# Antibody Fv substitutions against Actinodefensin-associated protein B

Target, Actinodefensin-associated protein B: MTAPARNPSGRFVLGPRVRLTWLPFGGAVLLNEKTLALAECVEEDAAVMGRLLAGERPDPGDPDVRRVVRDLLTSQWLVVTDEAK

Starting Fv, numbered sequentially along each chain: VH: QVQLQQSGPRLVRPSQTLSLTCAISGDSVSSRSFGWSWIRQSPSRGLEWLGRTYLHFQWRNDYAVSVKSRITVNPDTSRNQFTLQLNSVTPEDTALYYCAREKIHFIAPFSSVINYWGQGTLVTVSS VL: QSALTQPASVSGSPGQSITISCTGTSSNIGGGKYVNWYQQHPDKAPKVLLYEDSERASGVSSRFSGSKSGNTASLTISGLQAEDQADYHCSSLDSSNRTVFGGGTKLTVL

A model of the two together, with the target as the first chain:
Amino acid sequence: MTAPARNPSGRFVLGPRVRLTWLPFGGAVLLNEKTLALAECVEEDAAVMGRLLAGERPDPGDPDVRRVVRDLLTSQWLVVTDEAK
Amino acid sequence: QVQLQQSGPRLVRPSQTLSLTCAISGDSVSSRSFGWSWIRQSPSRGLEWLGRTYLHFQWRNDYAVSVKSRITVNPDTSRNQFTLQLNSVTPEDTALYYCAREKIHFIAPFSSVINYWGQGTLVTVSS
Amino acid sequence: QSALTQPASVSGSPGQSITISCTGTSSNIGGGKYVNWYQQHPDKAPKVLLYEDSERASGVSSRFSGSKSGNTASLTISGLQAEDQADYHCSSLDSSNRTVFGGGTKLTVL
Repeated sequence: MTAPARNPSGRFVLGPRVRLTWLPFGGAVLLNEKTLALAECVEEDAAVMGRLLAGERPDPGDPDVRRVVRDLLTSQWLVVTDEAK
Repeated sequence: QVQLQQSGPRLVRPSQTLSLTCAISGDSVSSRSFGWSWIRQSPSRGLEWLGRTYLHFQWRNDYAVSVKSRITVNPDTSRNQFTLQLNSVTPEDTALYYCAREKIHFIAPFSSVINYWGQGTLVTVSS
Repeated sequence: QSALTQPASVSGSPGQSITISCTGTSSNIGGGKYVNWYQQHPDKAPKVLLYEDSERASGVSSRFSGSKSGNTASLTISGLQAEDQADYHCSSLDSSNRTVFGGGTKLTVL
């Protein structure tokens, strides 16, 4: 099931067993400790992810934000919790 | 705005190496958001993607199966350009050659789209 | 021998809608790989119309829309206009992330 680019009402958090490492020159690396899957977020995608994790609501009119949200949720790098903090 | 300027010979003899250069302005060949690729087009084969070079932790290449034994795509960071070398050409390699920029994303699934194409260079391989 | 199959040609009259199909396999489109669409007018380089299955490139009319189901992607052009007469190419990635193209479709506006 593809997650459409909608504004979820909950908070974005890291998926189960996911580790996030911010890179010093921008960007980030995600590691799933269970599957050993690895993903690089380039600087602009990492910035979107950082804002999501900080509680900012995604802009549904921005195709880059739609893509980042869709890809992060579909691959379970991020999940949405029911509780907004 | 990115601009891609192609250069290279338009006539190559069979068995020789076809070498083309694509100069980049408005971007860096070292950008981690982009890949740099070559595509060719002929009436009999249509569009045929040949390969890309891109920086993802280290310089990487992906090459089309049909040419992978003969192709090299290299970045040149000092001149902000990238090149195509295709060895041992035959008349079947006659085509219009494009260089291109791909927008690449590495969050799964890996994705790329060719969002800028060079002007094209018609290369004839003939004896 | 193209990795993706497109009809060789389609035609329509001004104001009509047409659909161009692009069929791959489980190793590319059916494996969850995004589909892109390119428009190419005679003697010009292609330009991107749609990417990520259905996202329109900047400046592309909403008359162009894309969809994907299973192994098949579709480009739909509504309200056909004379300037839509062009070649249309689909592309995707294979399981090794190589770009693969369809054979191209010539659209004729009658």

All structures and binding effects here are a prediction model's estimates, not measurements.

## Round 1: VH Phe57 to His, VL Glu55 to Gln

VH Phe57 in CDR-H2 rested against target Val29 and Glu40, and VL Glu55 in CDR-L2 formed a salt bridge with target Arg66. Predicted affinity fell sharply, so the starting design was kept. The model found no reliable pose, perhaps because a hydrophobic contact and a charge pair were weakened together.

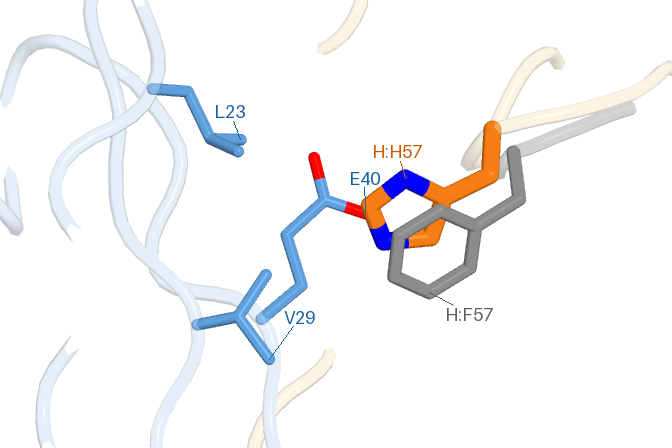
VH Phe57 to His, overlaid on the earlier pose near target Val29 and Glu40, with the old side chain gray, the new one orange and target residues blue. In every panel, a dashed line is a polar contact in that particular model; some don't hold up in repeat predictions, and the text doesn't count them.

## Round 2: VH Arg32 to His, VH Phe57 to Tyr

VH Arg32 in CDR-H1 formed a salt bridge with target Glu40, a strand residue that VH Phe57 also touched. By the model, the variant was much less likely to bind, and its placement was uncertain. Histidine, shorter and mostly neutral, probably replaced arginine poorly.

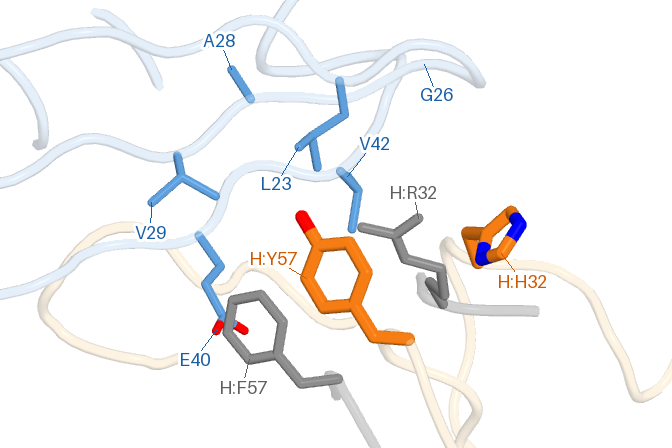
VH Arg32 to His and Phe57 to Tyr, near target Val29, Glu40 and Val42.

## Round 3: VH Arg32 to Lys, VH His56 to Phe

Both original residues held target Glu40, VH Arg32 by charge and VH His56 in CDR-H2 by packing and a hydrogen bond. Predicted affinity decreased steeply, and no dependable pose emerged. Phenylalanine cannot make that hydrogen bond and lysine has less reach than arginine, so either could have contributed.

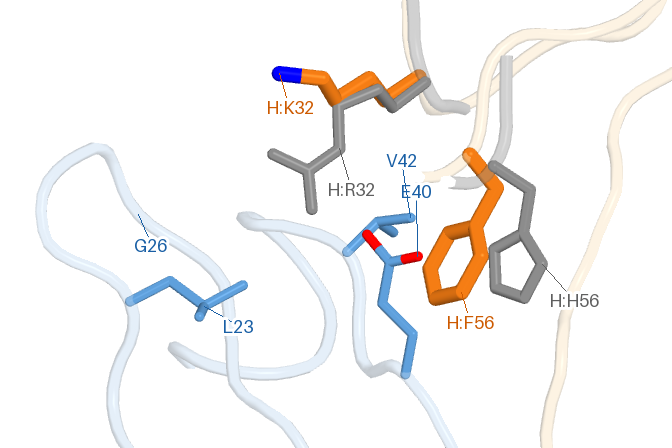
VH Arg32 to Lys and His56 to Phe, overlaid on the earlier pose near target Glu40.

## Round 4: VH Arg32 to Asn, VH Lys103 to Gln

VH Arg32 paired with target Glu40, and VH Lys103 in CDR-H3 with target Glu44. A large fall in predicted affinity followed. The complex could not be modelled reliably, plausibly because two positive charges facing an acidic patch were gone.

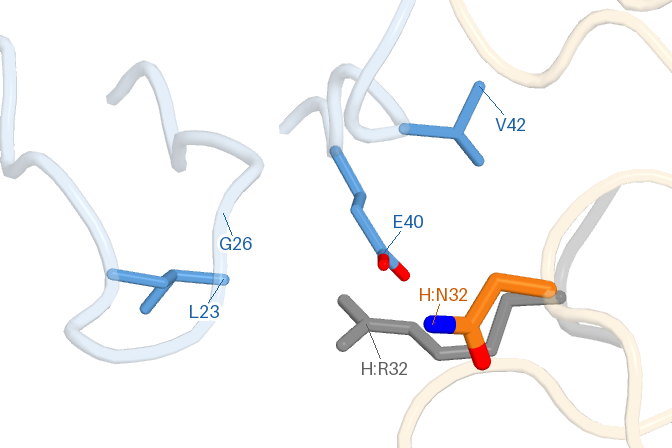
VH Arg32 to Asn, overlaid on the earlier pose near target Glu40 and Val42.

## Round 5: VH His105 to Tyr, VH Ile107 to Phe

In CDR-H3, VH His105 hydrogen-bonded to target Asp45 and Arg67, while VH Ile107 nestled among target Cys41, Asp45, Asp71 and Leu72. The model rated this variant far less likely to bind. Its pose was unresolved, but the larger rings may have crowded the site.

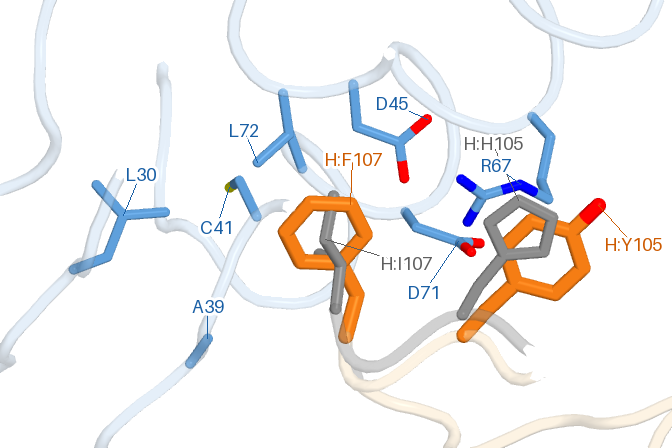
VH His105 to Tyr and Ile107 to Phe, among target Cys41, Asp45, Arg67, Asp71 and Leu72.

## Round 6: VH Ser31 to Arg, VH Pro109 to Gly

VH Ser31 in CDR-H1 had no lasting target contact, and VH Pro109 in CDR-H3 grazed target Asp71. Predicted affinity rose sharply, and both substitutions were carried forward in the best design so far.

VH Arg31 only brushed target Glu44, and VH Gly109 made no consistent contact. Nearby, VH Ser33 gained packing against target Val42 and VH Ala108 against target Asp71, which lost its hydrogen bond to VL Tyr34. Glycine may have let the loop settle and arginine may have complemented the acidic surface, but this round did not separate them.

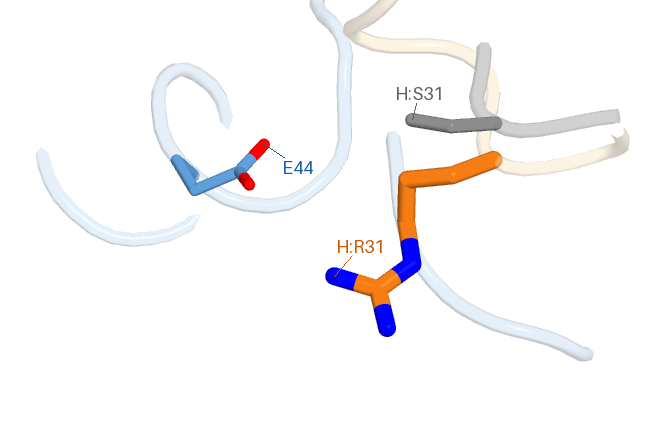
VH Ser31 to Arg, beside target Glu44.

## Round 7: VH Ser33 to Ile, VH Phe57 to Tyr

VH Ser33 in CDR-H1 touched target Val42 and hydrogen-bonded to target Glu44, while VH Phe57 lay against target Val29, Leu38 and Glu40. Predicted affinity decreased relative to the best design so far. VH Ile33 touched both of serine's partners without the hydrogen bond, VH Tyr57 retained only target Glu40, and VH His105 lost its bond to target Asp45. These losses apparently outweighed contacts gained elsewhere.

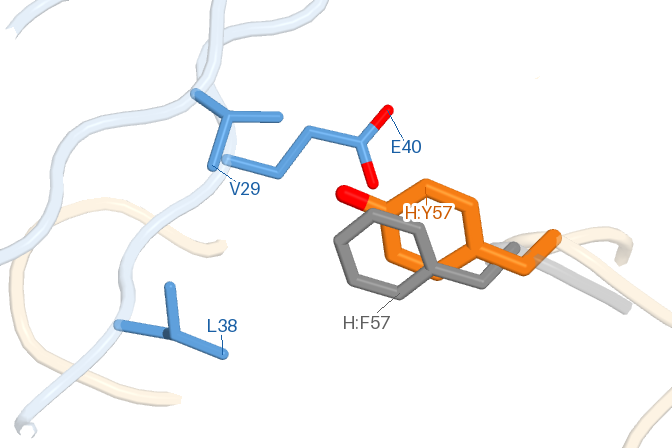
VH Phe57 to Tyr, with target Val29, Leu38 and Glu40.

## Round 8: VH Arg31 to Gly, VL Glu52 to Asp

VH Arg31 lightly touched target Glu44, and VL Glu52 in CDR-L2 formed salt bridges with Arg67 and Arg70 on a target helix. The variant was less likely to bind, by the model. VH Gly31 made no stable contact, and VL Asp52 paired only with target Arg67, probably being too short to span both arginines.

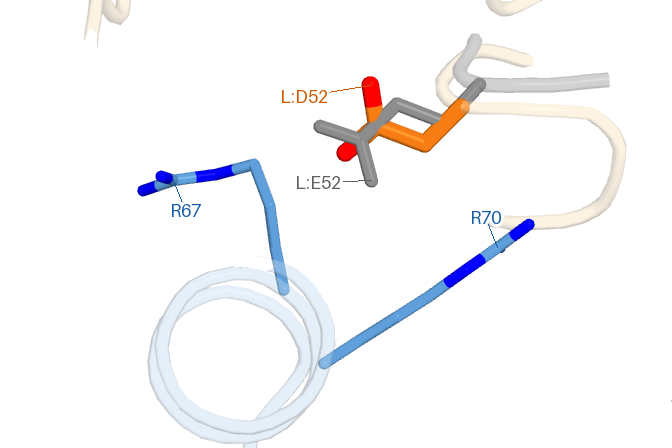
VL Glu52 to Asp, with target Arg67 and Arg70.

## Round 9: VH Ala108 to Ile, VL Tyr34 to Asp

VH Ala108 in CDR-H3 sat against target Asp71, and VL Tyr34 in CDR-L1 hydrogen-bonded to target Arg70. Predicted affinity fell steeply, with no trustworthy pose. Branched bulk against the helix, loss of the aromatic ring or a new negative charge near target Asp71 could each be responsible.

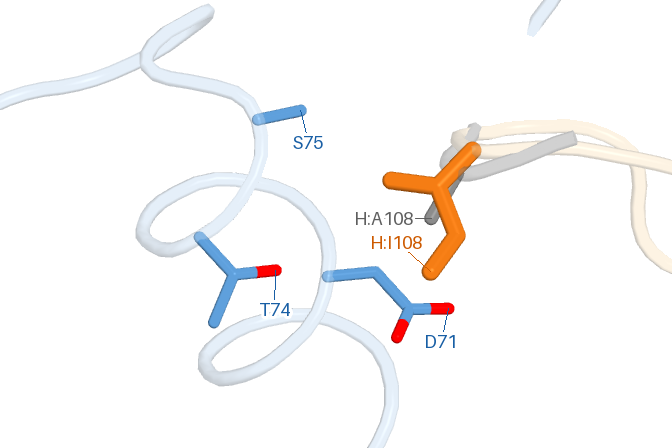
VH Ala108 to Ile, near target Asp71, Thr74 and Ser75.

## Round 10: VH Arg31 to Ser, VL Lys33 to Arg

VH Arg31 grazed target Glu44, while VL Lys33 in CDR-L1 had no regular partner on the target. Predicted affinity was essentially unchanged, and the round 6 design was kept. Neither new residue engaged the target steadily. The tolerated return to serine suggests that VH Gly109 supplied much of the earlier gain, unless VL Arg33 masked a loss.

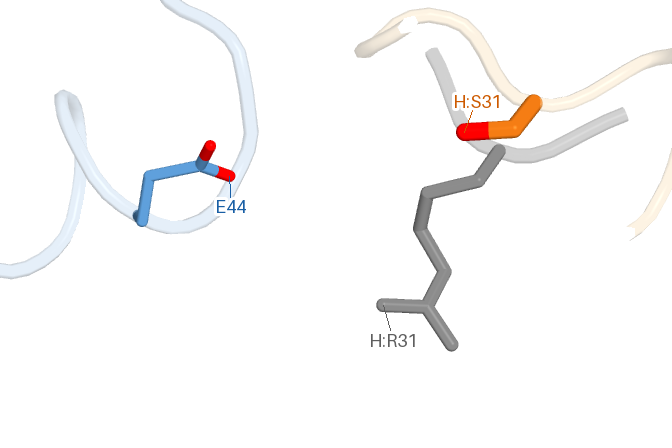
VH Arg31 to Ser, beside target Glu44.

## Round 11: VH Arg31 to Glu, VH Ile107 to Glu

VH Arg31 bordered target Glu44. VH Ile107 contacted target Cys41, Asp45, Asp71 and Leu72, and made a backbone hydrogen bond with target Trp77. Predicted affinity decreased greatly, and the model could not settle on a pose. Both glutamates were probably repelled by the target's acidic residues.

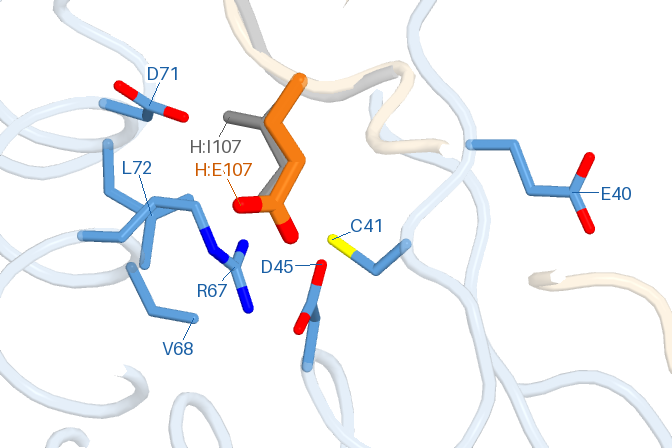
VH Ile107 to Glu, overlaid on the earlier pose among target Cys41, Asp45, Asp71 and Leu72.

## Round 12: VH Phe106 to Tyr, VL Tyr34 to Phe

VH Phe106 in CDR-H3 leaned on Val42 in a target loop, and VL Tyr34 hydrogen-bonded to target Arg70. Predicted affinity increased, and both substitutions joined the best design so far. VH Tyr106 reached target Glu40 as well as Val42, while VL Phe34 lay against target Arg70 without the hydrogen bond. Broader packing may explain the gain, though neither substitution was tested alone.

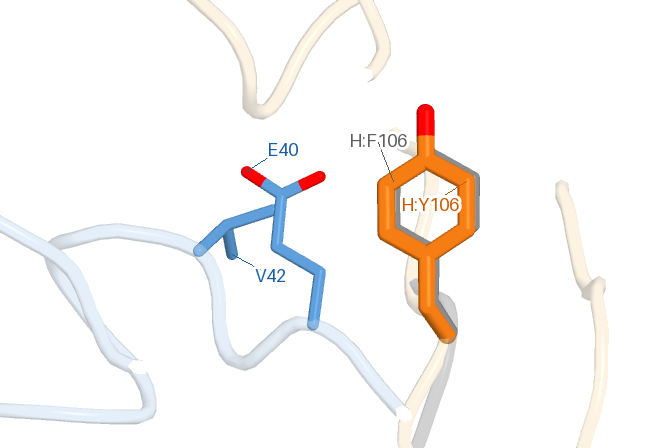
VH Phe106 to Tyr, with target Glu40 and Val42.

## Round 13: VH Tyr106 to Asp, VL Tyr51 to Met

VH Tyr106 covered target Glu40 and Val42, and the framework residue VL Tyr51 skimmed target Pro63. By the model, binding became far less likely. VH Asp106 put a negative charge close to target Glu40, and VL Met51 had no persistent contact. Trading ring packing for repulsion was the likelier cause.

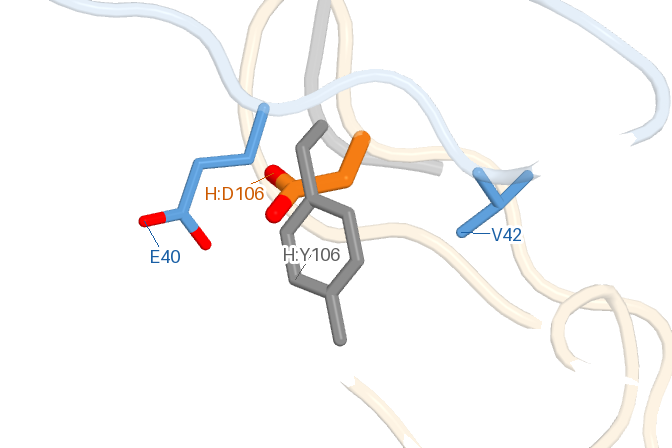
VH Tyr106 to Asp, with target Glu40 and Val42.

## Round 14: VH Ser33 to Asn, VH Ile107 to Met

VH Ser33 touched target Val42 and hydrogen-bonded to target Glu44, and VH Ile107 occupied the site around target Cys41 and Leu72. Predicted affinity fell sharply.

VH Met107 kept isoleucine's contacts and added a backbone hydrogen bond to target Ser75. However, target Glu44 lost both the hydrogen bond from VH position 33 and its salt bridge to VH Lys103, and VH His56 and Phe57 lost packing. The new side chains may have displaced their neighbours.

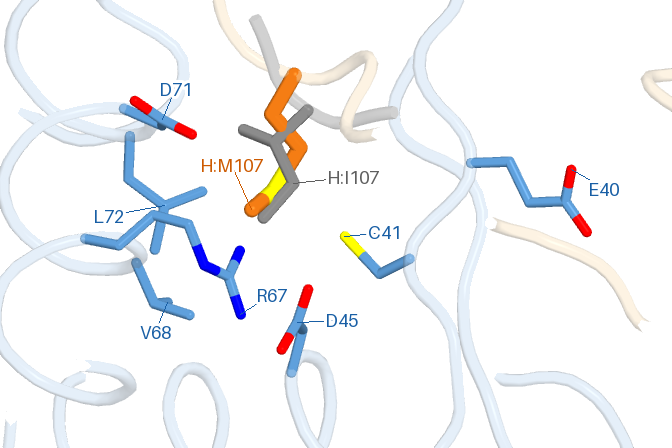
VH Ile107 to Met, among target Cys41, Asp45, Asp71 and Leu72.

## Round 15: VH Ile104 to Trp, VH Ala108 to Asn

In CDR-H3, VH Ile104 just reached target Val42, and VH Ala108 rested on target Asp71. The outcome was a large decrease in predicted affinity. No reliable pose was available to explain it, although both replacements added bulk that the loop may not accommodate.

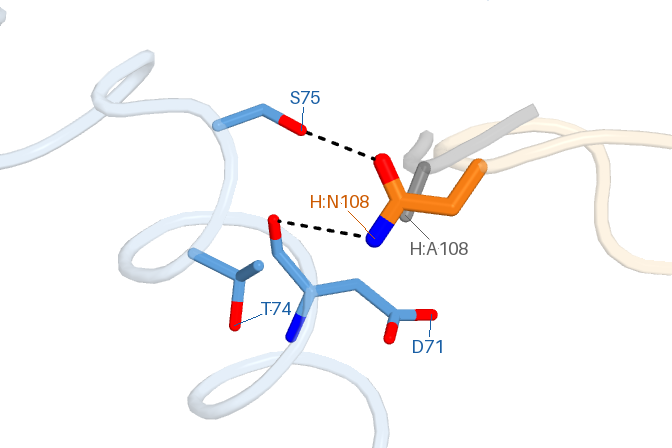
VH Ala108 to Asn, near target Asp71, Thr74 and Ser75.

## Round 16: VH Arg31 to Asn, VL Glu55 to Asp

In the best design so far, VH Arg31 now formed salt bridges with target Glu43 and Glu44, and VL Glu55 still paired with target Arg66. Predicted affinity fell with these substitutions. Neither replacement held a target contact, and VH Ser33, His105 and Tyr106 also lost interactions. Asparagine lacks the charge, and aspartate probably lacked the reach.

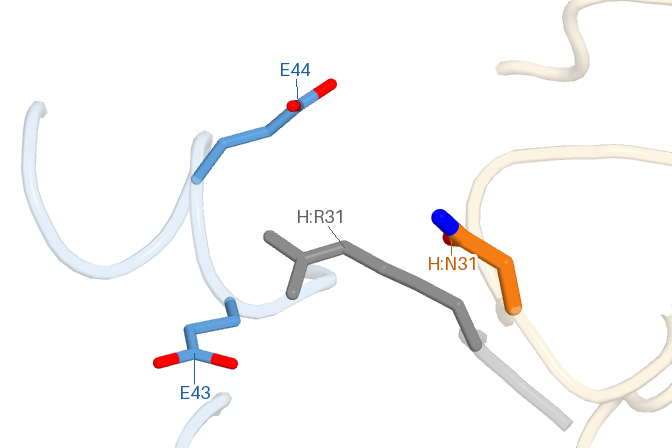
VH Arg31 to Asn, with target Glu43 and Glu44.

## Round 17: VH Arg31 to His, VL Glu55 to His

These substitutions involved the same salt bridges, from VH Arg31 to target Glu43 and Glu44 and from VL Glu55 to target Arg66. The model judged the variant much less likely to bind. VH His31 merely brushed target Glu43, as VL His55 did target Arg70. Largely neutral histidines presumably could replace neither charge.

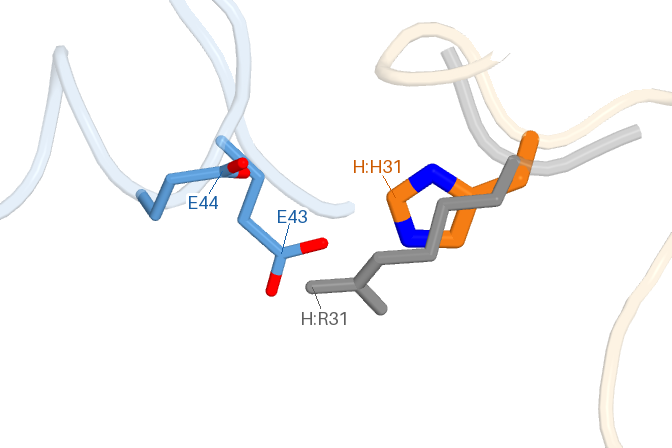
VH Arg31 to His, with target Glu43 and Glu44.

## Round 18: VH Ser33 to Gly, VH Ala108 to Pro

VH Ser33 engaged target Val42 and Glu44, and VH Ala108 touched target Asp71. Predicted affinity decreased steeply.

VH Gly33 only grazed target Val42, and VH Arg31 lost its bridge to target Glu44. VH Pro108 kept alanine's contact, but VH Ile107 exchanged target Asp45 and Trp77 for Ala39 and Glu40. The missing hydroxyl and a loop reshaped by proline may both have mattered.

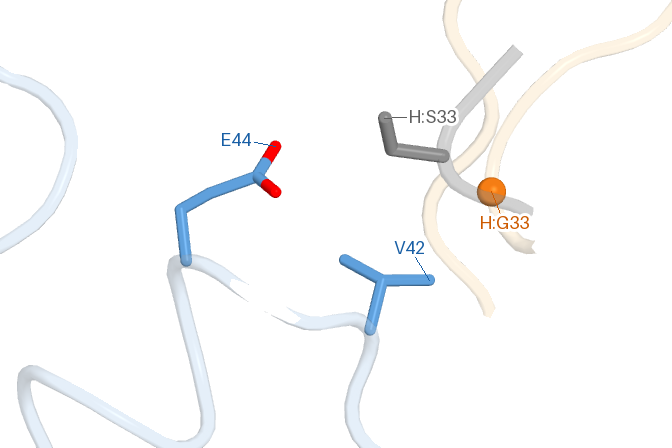
VH Ser33 to Gly, with target Val42 and Glu44.

## The final design and what the target wants

The best design overall came from round 12 and was far more likely to bind than the start, by the model. It carried VH Ser31 to Arg, VH Phe106 to Tyr, VH Pro109 to Gly and VL Tyr34 to Phe.

Final Fv: VH: QVQLQQSGPRLVRPSQTLSLTCAISGDSVSRRSFGWSWIRQSPSRGLEWLGRTYLHFQWRNDYAVSVKSRITVNPDTSRNQFTLQLNSVTPEDTALYYCAREKIHYIAGFSSVINYWGQGTLVTVSS VL: QSALTQPASVSGSPGQSITISCTGTSSNIGGGKFVNWYQQHPDKAPKVLLYEDSERASGVSSRFSGSKSGNTASLTISGLQAEDQADYHCSSLDSSNRTVFGGGTKLTVL

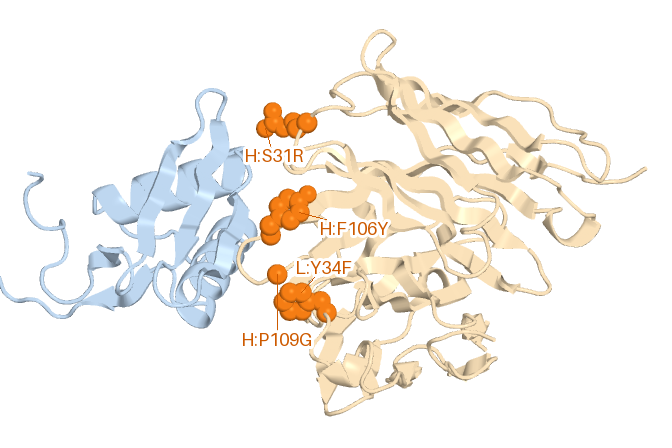
The final complex, with the target pale blue, the binder pale orange and side chains that differ from the start as orange spheres.

Because substitutions came in pairs, preferences at single positions are inferences. The predictions favor a binder that matches two oppositely charged patches. Target Glu43 and Glu44 suit positive residues at VH 31 and 103 and a small hydrogen-bonding serine at VH 33, although VH Arg31 appeared dispensable in round 10. Target Arg66, Arg67 and Arg70 suit the charge and length of glutamate at VL 52 and 55, with phenylalanine at VL 34.

Between these patches, the predictions favor a closely fitted CDR-H3: VH His105 for hydrogen bonds, Tyr106 for aromatic packing, Ile107 as a hydrophobic anchor, a small Ala108 and a flexible Gly109. VH His56 and Phe57 supply rings against the target strands. VH Arg32 is also worth keeping, since every variant replacing it fared much worse, though its salt bridge was not among the final contacts.

The predictions disfavor acidic residues at VH 106 or 107, larger side chains at VH 104, 105, 107 or 108, proline at VH 108, and shortening or neutralizing the salt-bridging glutamates of VL.